# Mutating a nanobody against a HicB-like antitoxin

A lone histidine, the only one in the target sequence, sits on a helix lined with small, hydrophobic and acidic residues. That helix, with neighbouring strands and loops, forms the site studied here on a HicB-like antitoxin from Rhodospirillales. Every structure and outcome below is a computational prediction, and none comes from an assay.

Target: MNYTYAVVIETDDLGGFSAFFPDLPGCVGAGDSVEACFQDALDALALHLAGMIEDGDSLPAPTPLSDVEVDPDIQVAAILLASVPVTGRTMRVNITMDATLVAAIDGVTSNRSAWLADAALRALRSNR

Starting nanobody: QVQLVESGGGLVQPGGSLRLSCAASGFTIDSYFMYWVRQAPGKGPEWLSHMLPFGRSKKYTDSVKGRFTISRDNAKNTLYLQMNSLKPDDTAVYYCVASEGSLRGGAYWGQGTQVTVSS

Co-folded model of the target and the binder:
């Protein structure tokens, strides 16, 4: 499932860049270019959200870009939307399903569980 | 072996000051994201401040901005938190944390040092 949060990328006095997420204190990135810094921030975001989910914490509601407030002393290089896929820990689930449907699924995949998880994710995205 | 050891906590009156230290071993703090986090009784952990690798940038939560200062001494491999104008609401266990970008995954935590602000 994809989660999207605003990230603020700042310039520093040494010609480098830093990133922070207003909604996710402690999730940060750094780099020698805006692009490298943004990529580092995406990696950190995925790790941070996965950790929160593993710990059973609620994810904060994202602040809209138009509402992001930045300290006037900060040199902002960019304010961007960072979107990452986050997969939770797997758990065993027992389900009952039409046997004909199960056979059809097995006909197109060698991994029933992976196929079903992907189909569920696609269905969830369609309902947004 | 990675270790972070906090010290400098104690009892202080409102309006007082304390300087917390975090001695690191097994890694060089200059190349990590370094953090101060506190946990008050009955509450979850609260991020206070962080410092980027190589001293590039510092950030503070609003409730401590202007009162707390994060700094480091690379020669001593030590992170500091200077806490001024302390309030009873600052009473908590204070943790030093090192990470590669997230407090919630792959982070190393110290044992904490108690700070009590009381009349």
């Amino acid at each position: 499932m994809n989660y999207t949060y605003a990230v603020v990328i700042e310039t520093d006095d040494l010609g480098g860049f830093s990133a922070f997420f207003p909604d996710l204190p402690g999730c940060v990135g750094a780099g020698d270019s805006v692009e490298a810094c943004f990529q580092d921030a995406l990696d950190a975001l995925a790790l941070h959200l996965a950790g929160m989910i593993e710990d059973g914490d609620s994810l904060p509601a994202p602040t809209p870009l138009s509402d992001v407030e930045v300290d006037p002393d900060i040199q902002v290089a960019a304010i961007l939307l960072a979107s990452v896929p986050v997969t939770g820990r797997t758990m065993r689930v027992n389900i009952t399903m039409d046997a004909t449907l199960v056979a059809a699924i097995d006909g197109v995949t060698s991994n029933r569980s992976a196929w079903l998880a992907d189909a569920a994710l696609r269905a969830l995205r369609s309902n947004r | 072996q990675v270790q972070l050891v906090e010290s400098g906590g104690g009892l202080v009156q409102p309006g007082g000051s304390l300087r917390l230290s975090c001695a690191a071993s097994g890694f060089t703090i200059d190349s990590y994201f370094m953090y101060w986090v506190r946990q008050a009784p009955g509450k979850g952990p609260e991020w206070l401040s962080h410092m980027l690798p190589f001293g590039r940038s510092k950030k503070y939560t609003d409730s401590v901005k202007g009162r707390f200062t994060i700094s480091r001494d690379n020669a001593k491999n030590t992170l500091y938190l200077q806490m001024n104008s302390l309030k009873p609401d600052d009473t908590a266990v204070y943790y030093c944390v090192a990470s590669e970008g997230s407090l919630r995954g792959g982070a190393y935590w110290g044992q904490g040092t108690q700070v009590t602000v009381s009349s």

Numbering is sequential along each chain, not an antibody scheme. The nanobody's CDR1 and CDR2 mainly face the target's strands, while CDR3 runs past the target's Gly26 and Val28 to the helix carrying that histidine, His48. Each mutant is compared with the incumbent, the best design up to that point. Mutated residues always belong to the nanobody, and their contact partners to the target.

## E100R

Glu100, in CDR3, has no stable contact with the target. Its replacement by arginine ranks far worse. The pose shifts and Arg100 only grazes Asp40. A positive charge might be expected to suit this acidic surface, and the contacts do not explain the loss.

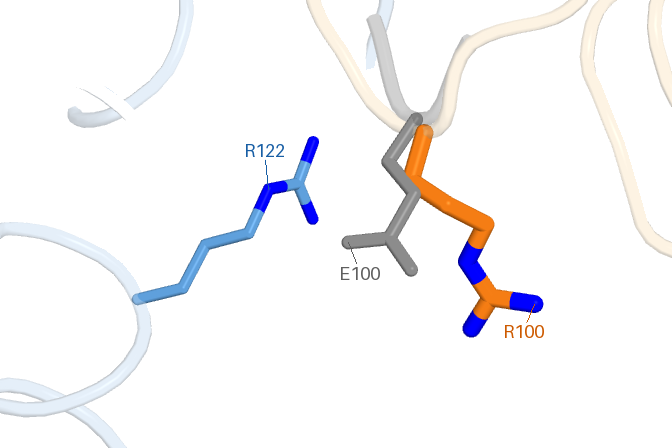
E100R near target Arg122, with the old binder laid onto the new pose, the old side chain gray, the new one orange and target residues blue. Here and below, any dashes link polar atoms that lie close in one sampled model; some don't hold up in repeat predictions, and the text doesn't count them.

## S57T, K59L, S102R and R104E

In CDR2, Ser57 brushes Glu10 and Ser18, while Lys59 pairs with Glu10 and rests on Phe20. In CDR3, Ser102 lies against Leu47 and hydrogen-bonds to His48, and Arg104 stretches over His48, Gly51 and Met52 to Asp55 and Asp57. The mutant is predicted to impair binding severely, and no reliable pose emerges. Removing positive charges from acidic partners is a plausible cause, although no mutation is isolated.

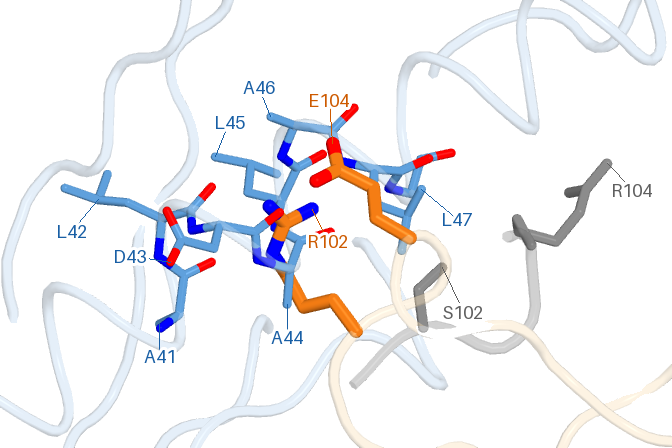
S102R and R104E laid onto the earlier pose, beside target Ala41 to His48.

## L103V

Leu103, in CDR3, packs against Gly26 and shares a backbone hydrogen bond with it. Valine ranks worse. Both interactions persist, and the nanobody's framework Trp47 now also reaches Gly26. The contacts offer no clear explanation, though a shorter, β-branched side chain may cover this loop less well.

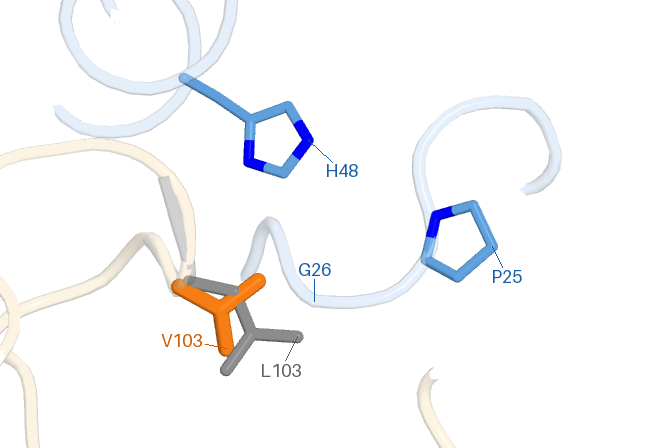
L103V with target Pro25, Gly26 and His48.

## Y35Q, R56Y, K59H and R104H

Tyr35, in CDR1, lies on Gly26 and hydrogen-bonds to its backbone. Arg56, in CDR2, forms salt bridges with Asp12 and Asp32, as Lys59 does with Glu10 and Arg104 with Asp55 and Asp57. Together, the mutations are predicted to impair binding. Gln35 scarcely reaches Gly26, Tyr56 merely packs on Asp12, and His59 and His104 hydrogen-bond to Glu10 and Asp55, respectively. The lost charge pairing probably matters, but so may the lost ring at position 35.

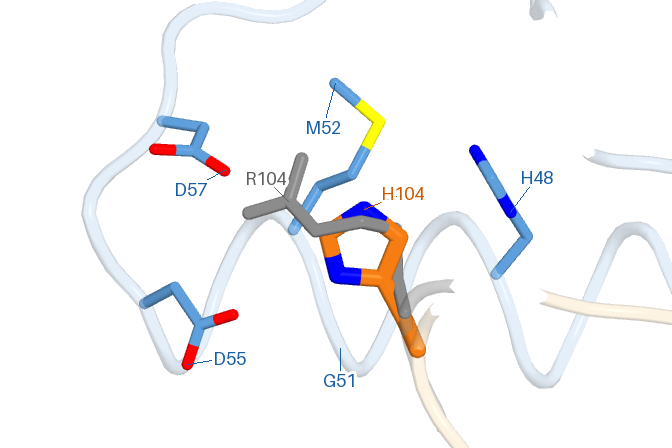
R104H with target His48, Gly51, Met52, Asp55 and Asp57.

## L52S, F54G, E100R and R104K

In CDR2, Leu52 rests on Ser18 and Phe54 grazes Leu14. Glu100 has no steady partner, and Arg104 pairs with Asp55 and Asp57. This mutant ranks better and becomes the incumbent.

Lys104 keeps those salt bridges, while Ser52, Gly54 and Arg100 make little or no contact. The nanobody's Ser57 gains hydrogen bonds to Glu10 and Ser18, so a slimmer CDR2 may settle closer to the strands. No single mutation can be credited, but E100R, costly alone, is tolerated in this company.

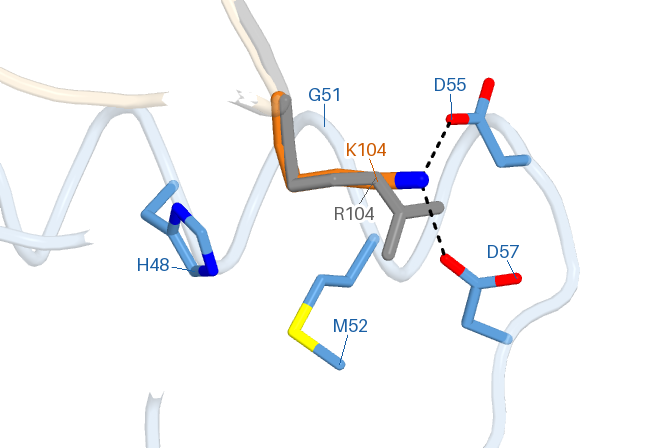
R104K with target His48, Gly51, Met52, Asp55 and Asp57.

## L103S

Leu103 still covers Gly26 and bonds to its backbone. With serine here, the design ranks far worse and has no dependable pose. Taken with the valine result, this suggests that the site needs leucine's nonpolar bulk and shape as well as its backbone.

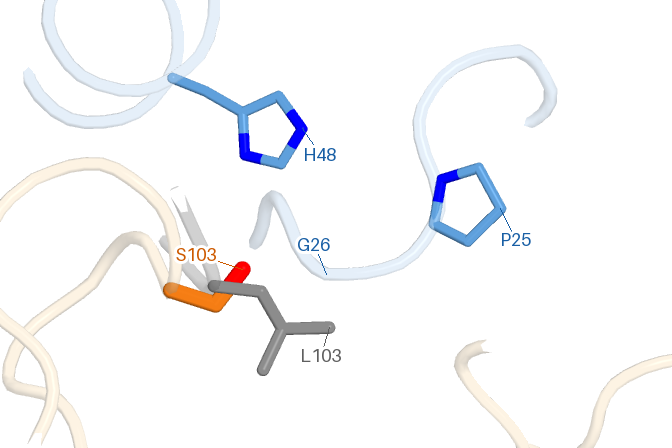
L103S with target Pro25, Gly26 and His48.

## Y35L, S57V, K59A and S102W

Tyr35 hydrogen-bonds to the Gly26 backbone, Ser57 to Glu10 and Ser18, and Ser102 to His48. Lys59 pairs with Glu10 and touches Phe20 and Ile74. The combination ranks far worse, and its placement is uncertain. All these polar groups disappear together, and tryptophan may crowd the helix, so the cause cannot be narrowed down.

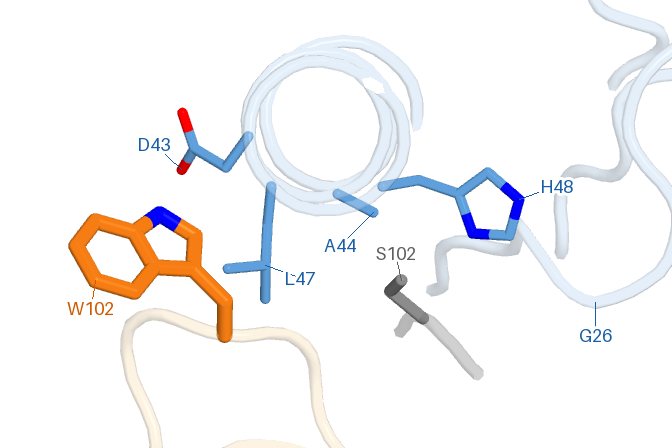
S102W laid onto the earlier pose, with target Gly26, Asp43, Ala44, Leu47 and His48.

## G101Y, S102H, L103F and G105D

In CDR3, Gly101 and Leu103 pair backbone to backbone with Val28 and Gly26, Ser102 bonds to His48, and Gly105 skims Leu47. Changing them together is predicted to impair binding greatly, leaving no trustworthy pose. Consecutive rings may overfill the site, or the aspartate may be repelled by the acidic helix. The mutant cannot distinguish these possibilities.

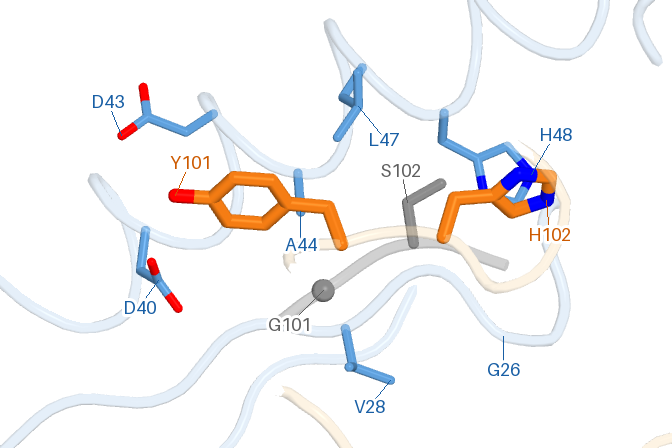
G101Y and S102H with target Gly26, Val28, Asp40, Asp43, Ala44, Leu47 and His48.

## K58I and K104R

Lys58, in CDR2, makes no lasting contact, whereas Lys104 lies along the helix and pairs with Asp55 and Asp57. The ranking is essentially unchanged, and the incumbent stays. Ile58 likewise has no steady partner, and Arg104 keeps the salt bridges. Either long, basic side chain appears to serve at position 104.

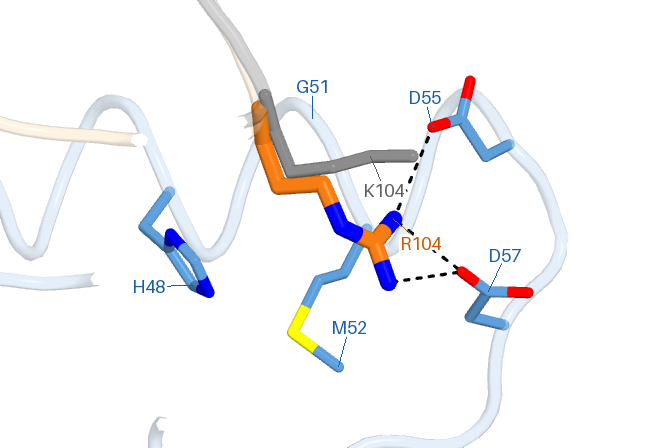
K104R, with the old binder laid onto the new pose, beside target His48, Gly51, Met52, Asp55 and Asp57.

## G101Y

Gly101 contributes only its backbone hydrogen bond to Val28. Tyrosine is predicted to improve binding and is carried forward.

Tyr101 keeps that bond, packs against Asp40, Asp43, Ala44 and Leu47, and hydrogen-bonds to Asp40. It probably fills space along the helix that glycine leaves empty. The pose also shifts: the nanobody's Ser52 and Gly54 now bond to Asp12, while its Ser57 lets go of Ser18. The earlier poor result with G101Y thus seems to depend on the accompanying mutations.

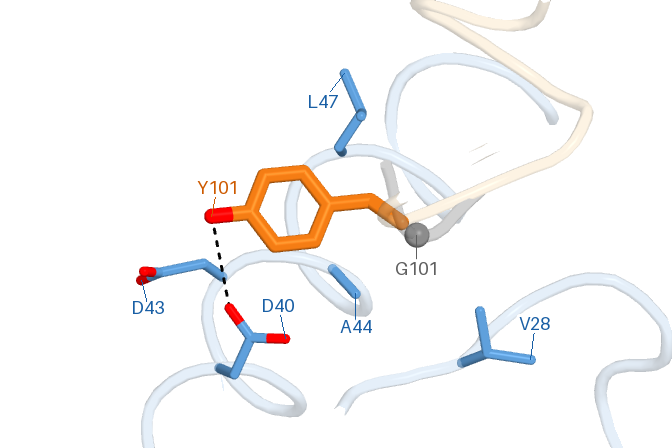
G101Y with target Val28, Asp40, Asp43, Ala44 and Leu47.

## K104R and G105R

Lys104 pairs with Asp55 and Asp57, and Gly105 makes only glancing contact with Leu47. The double mutant ranks better and takes over as incumbent.

Arg104 preserves the salt bridges. Arg105 lies across Leu47 and Gly51, hydrogen-bonds to the Gly51 backbone and pairs with Glu54 and Asp55. Arginine suits a surface that runs from nonpolar to acidic, and the new contacts point to position 105, though G105R is not tested alone.

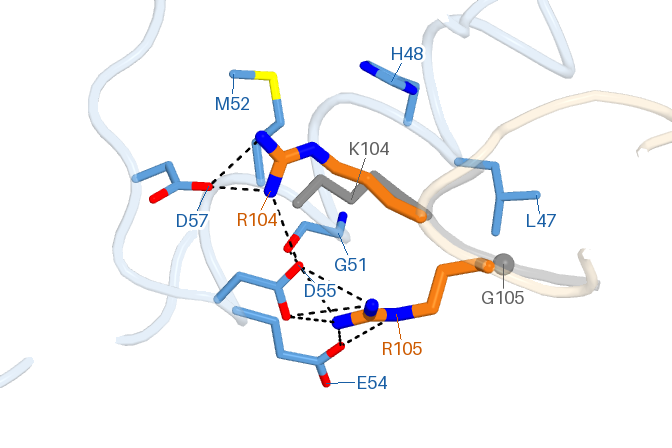
K104R and G105R with target Leu47, His48, Gly51, Met52, Glu54, Asp55 and Asp57.

## H50N

His50, at the base of CDR2, packs against Phe20. Asparagine ranks far worse. It only brushes Val28, and the nanobody's Arg56 loses its hydrogen bond to Thr11 and salt bridge with Asp13. The ring may both cover this hydrophobic patch and help position CDR2.

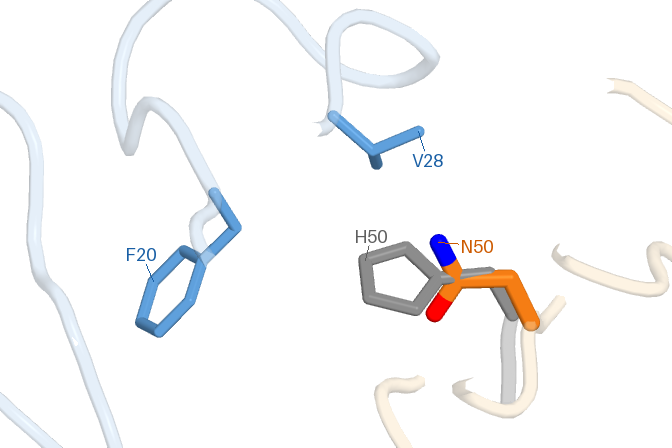
H50N with target Phe20 and Val28.

## F33Y

Phe33, in CDR1, lies over Ser18, Val28 and Gly29. Adding a hydroxyl is predicted to impair binding sharply. Tyr33 hydrogen-bonds to Ser18 and the backbones of Ala19 and Gly29, but the nanobody's His50 leaves Phe20, and its Ser52 and Gly54 release Asp12. Accommodating the hydroxyl apparently disturbs more than the new bonds repay.

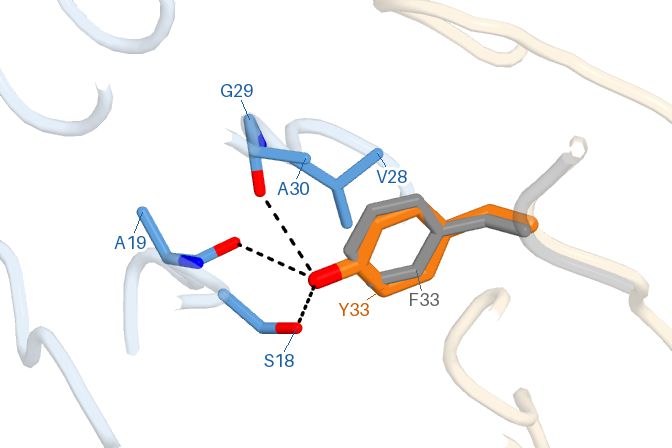
F33Y with target Ser18, Ala19, Val28, Gly29 and Ala30.

## G54N

Gly54 hydrogen-bonds to Asp12 through its backbone. The asparagine mutant ranks worse. Asn54 also bonds to Asp12, but the nanobody's Ser52 no longer does, and its His50 moves from Phe20 to Val28. Glycine may allow a turn that fits more closely around the aspartate.

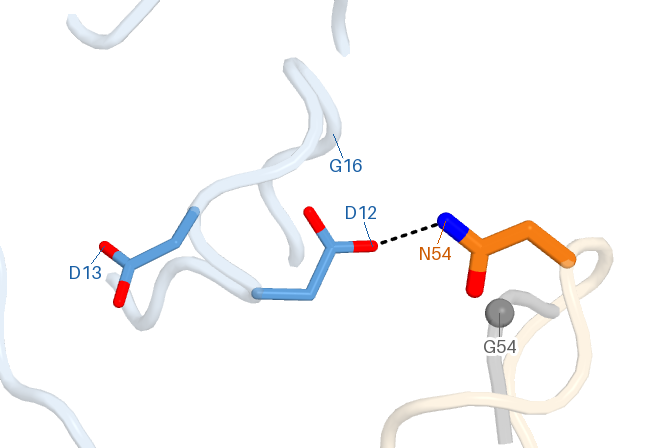
G54N with target Asp12, Asp13 and Gly16.

## S52A, G54F, Y101G and R105G

Ser52 and Gly54 both hold Asp12, Tyr101 lies against Asp40, Ala44 and Leu47, and Arg105 reaches Glu54 and Asp55. This set ranks far worse. Ala52 and Phe54 lose the bonds to Asp12, Gly101 retains only its backbone link to Val28, and Gly105 hardly meets Leu47. Both ends of the interface thin out, and either could account for the drop.

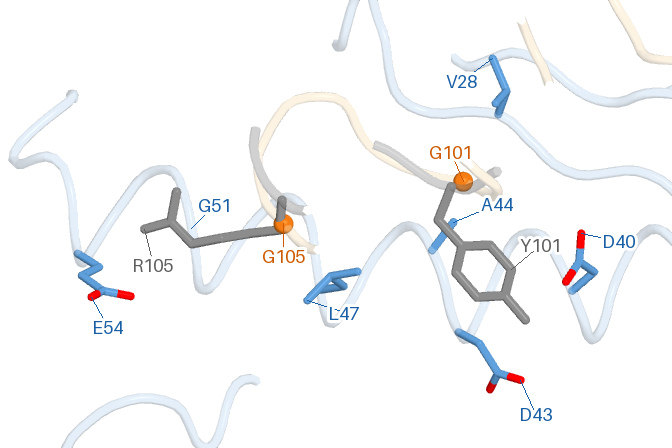
Y101G and R105G with target Val28, Asp40, Asp43, Ala44, Leu47, Gly51 and Glu54.

## K59Y and Y101H

Lys59 pairs with Glu10 and rests on Phe20, while Tyr101 links Val28 to the helix. A large loss of binding is predicted. Tyr59 packs on Phe20 and Ile74 without the salt bridge, and His101 only grazes Val28. Aromatic character alone seems insufficient, but the two effects cannot be separated.

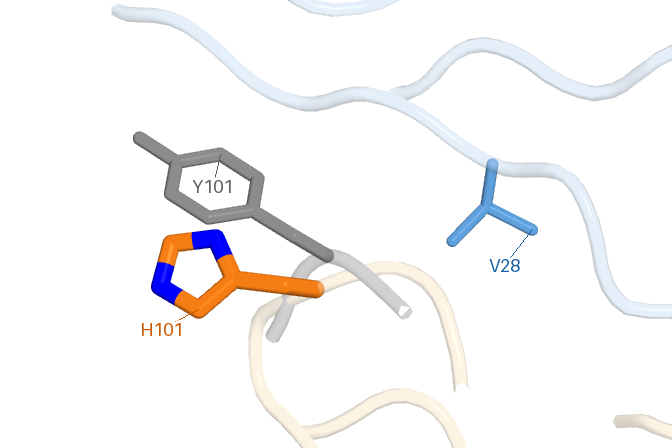
Y101H, with the old binder laid onto the new pose, beside target Val28.

## R56K

Arg56 hydrogen-bonds to Thr11, bonds through its backbone to Asp12, pairs with Asp13 and touches Ile74. Lysine ranks about level and is not adopted. It keeps the bonds to Thr11 and Asp12 but loses Asp13 and Ile74, suggesting that those latter contacts contribute little.

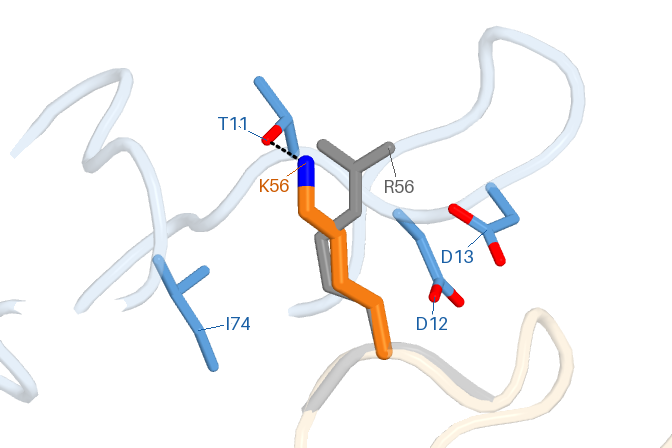
R56K with target Thr11, Asp12, Asp13 and Ile74.

## S57Y

Ser57 hydrogen-bonds to Glu10. With tyrosine in its place, the design ranks far worse. Tyr57 spreads over Glu10, Thr11, Asp12 and Ser18 and bonds to the backbones of Asp12 and Gly16. However, the Glu10 hydrogen bond goes, as do the nanobody's His50 contact with Phe20 and its Ser52 bond to Asp12. The ring probably wedges CDR2 out of position.

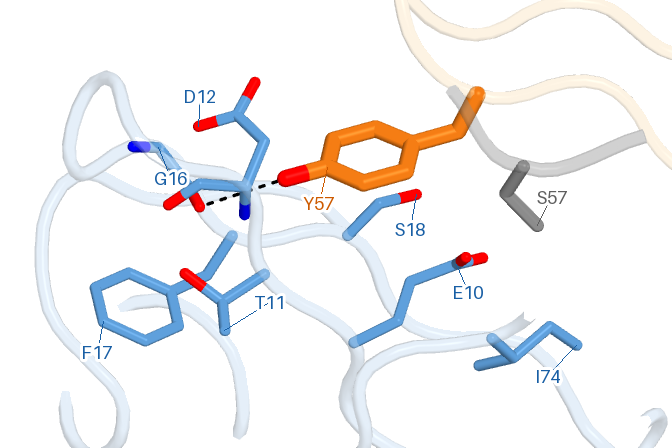
S57Y with target Glu10, Thr11, Asp12, Gly16, Phe17, Ser18 and Ile74.

## The resulting design

The best design is the incumbent established by K104R and G105R. It carries L52S, F54G, E100R, G101Y and G105R, with position 104 back at its original arginine. It ranks far better than the start and has a confidently predicted interface, in which Arg100 pairs with the target's Asp40.

Final nanobody: QVQLVESGGGLVQPGGSLRLSCAASGFTIDSYFMYWVRQAPGKGPEWLSHMSPGGRSKKYTDSVKGRFTISRDNAKNTLYLQMNSLKPDDTAVYYCVASRYSLRRGAYWGQGTQVTVSS

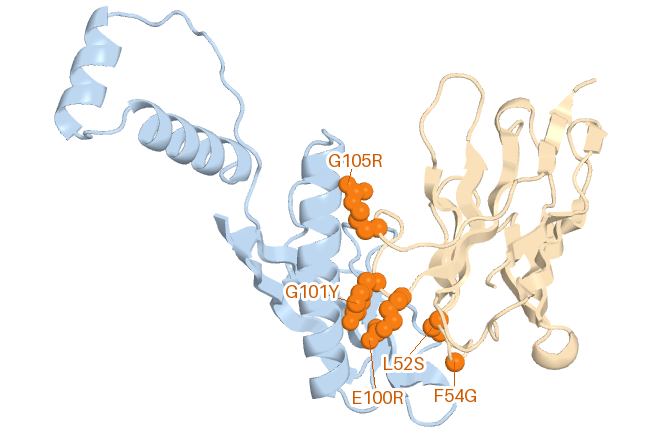
The final complex, with the target pale blue, the binder pale orange and side chains that differ from the start as orange spheres.

## What this target wants from a binder

The predictions favor a CDR3 that pairs its backbone with the target's Val28 and Gly26 while covering the adjacent helix. On the binder, that means tyrosine at 101, leucine at 103 and long, basic side chains at 104 and 105, facing the target's Glu54, Asp55 and Asp57. The binder's small, polar Ser102 bonds to His48, though it is never varied alone.

Over the target's strands, the models prefer the binder's Phe33 and His50 for packing, and a compact CDR2 in which Ser52, Gly54 and Ser57 hydrogen-bond to the target's Asp12 and Glu10. Arginine and lysine both suit binder position 56. Every mutant that replaces the binder's Lys59 or Tyr35 ranks worse, always alongside other changes.

The predictions argue against shrinking binder position 103, replacing the ring at 50 with asparagine, adding a hydroxyl at 33, enlarging 54 or 57, and removing positive charges that face acidic residues. Added charge is not favored automatically, as E100R alone shows, and neither are new hydrogen bonds that displace the contacts around them.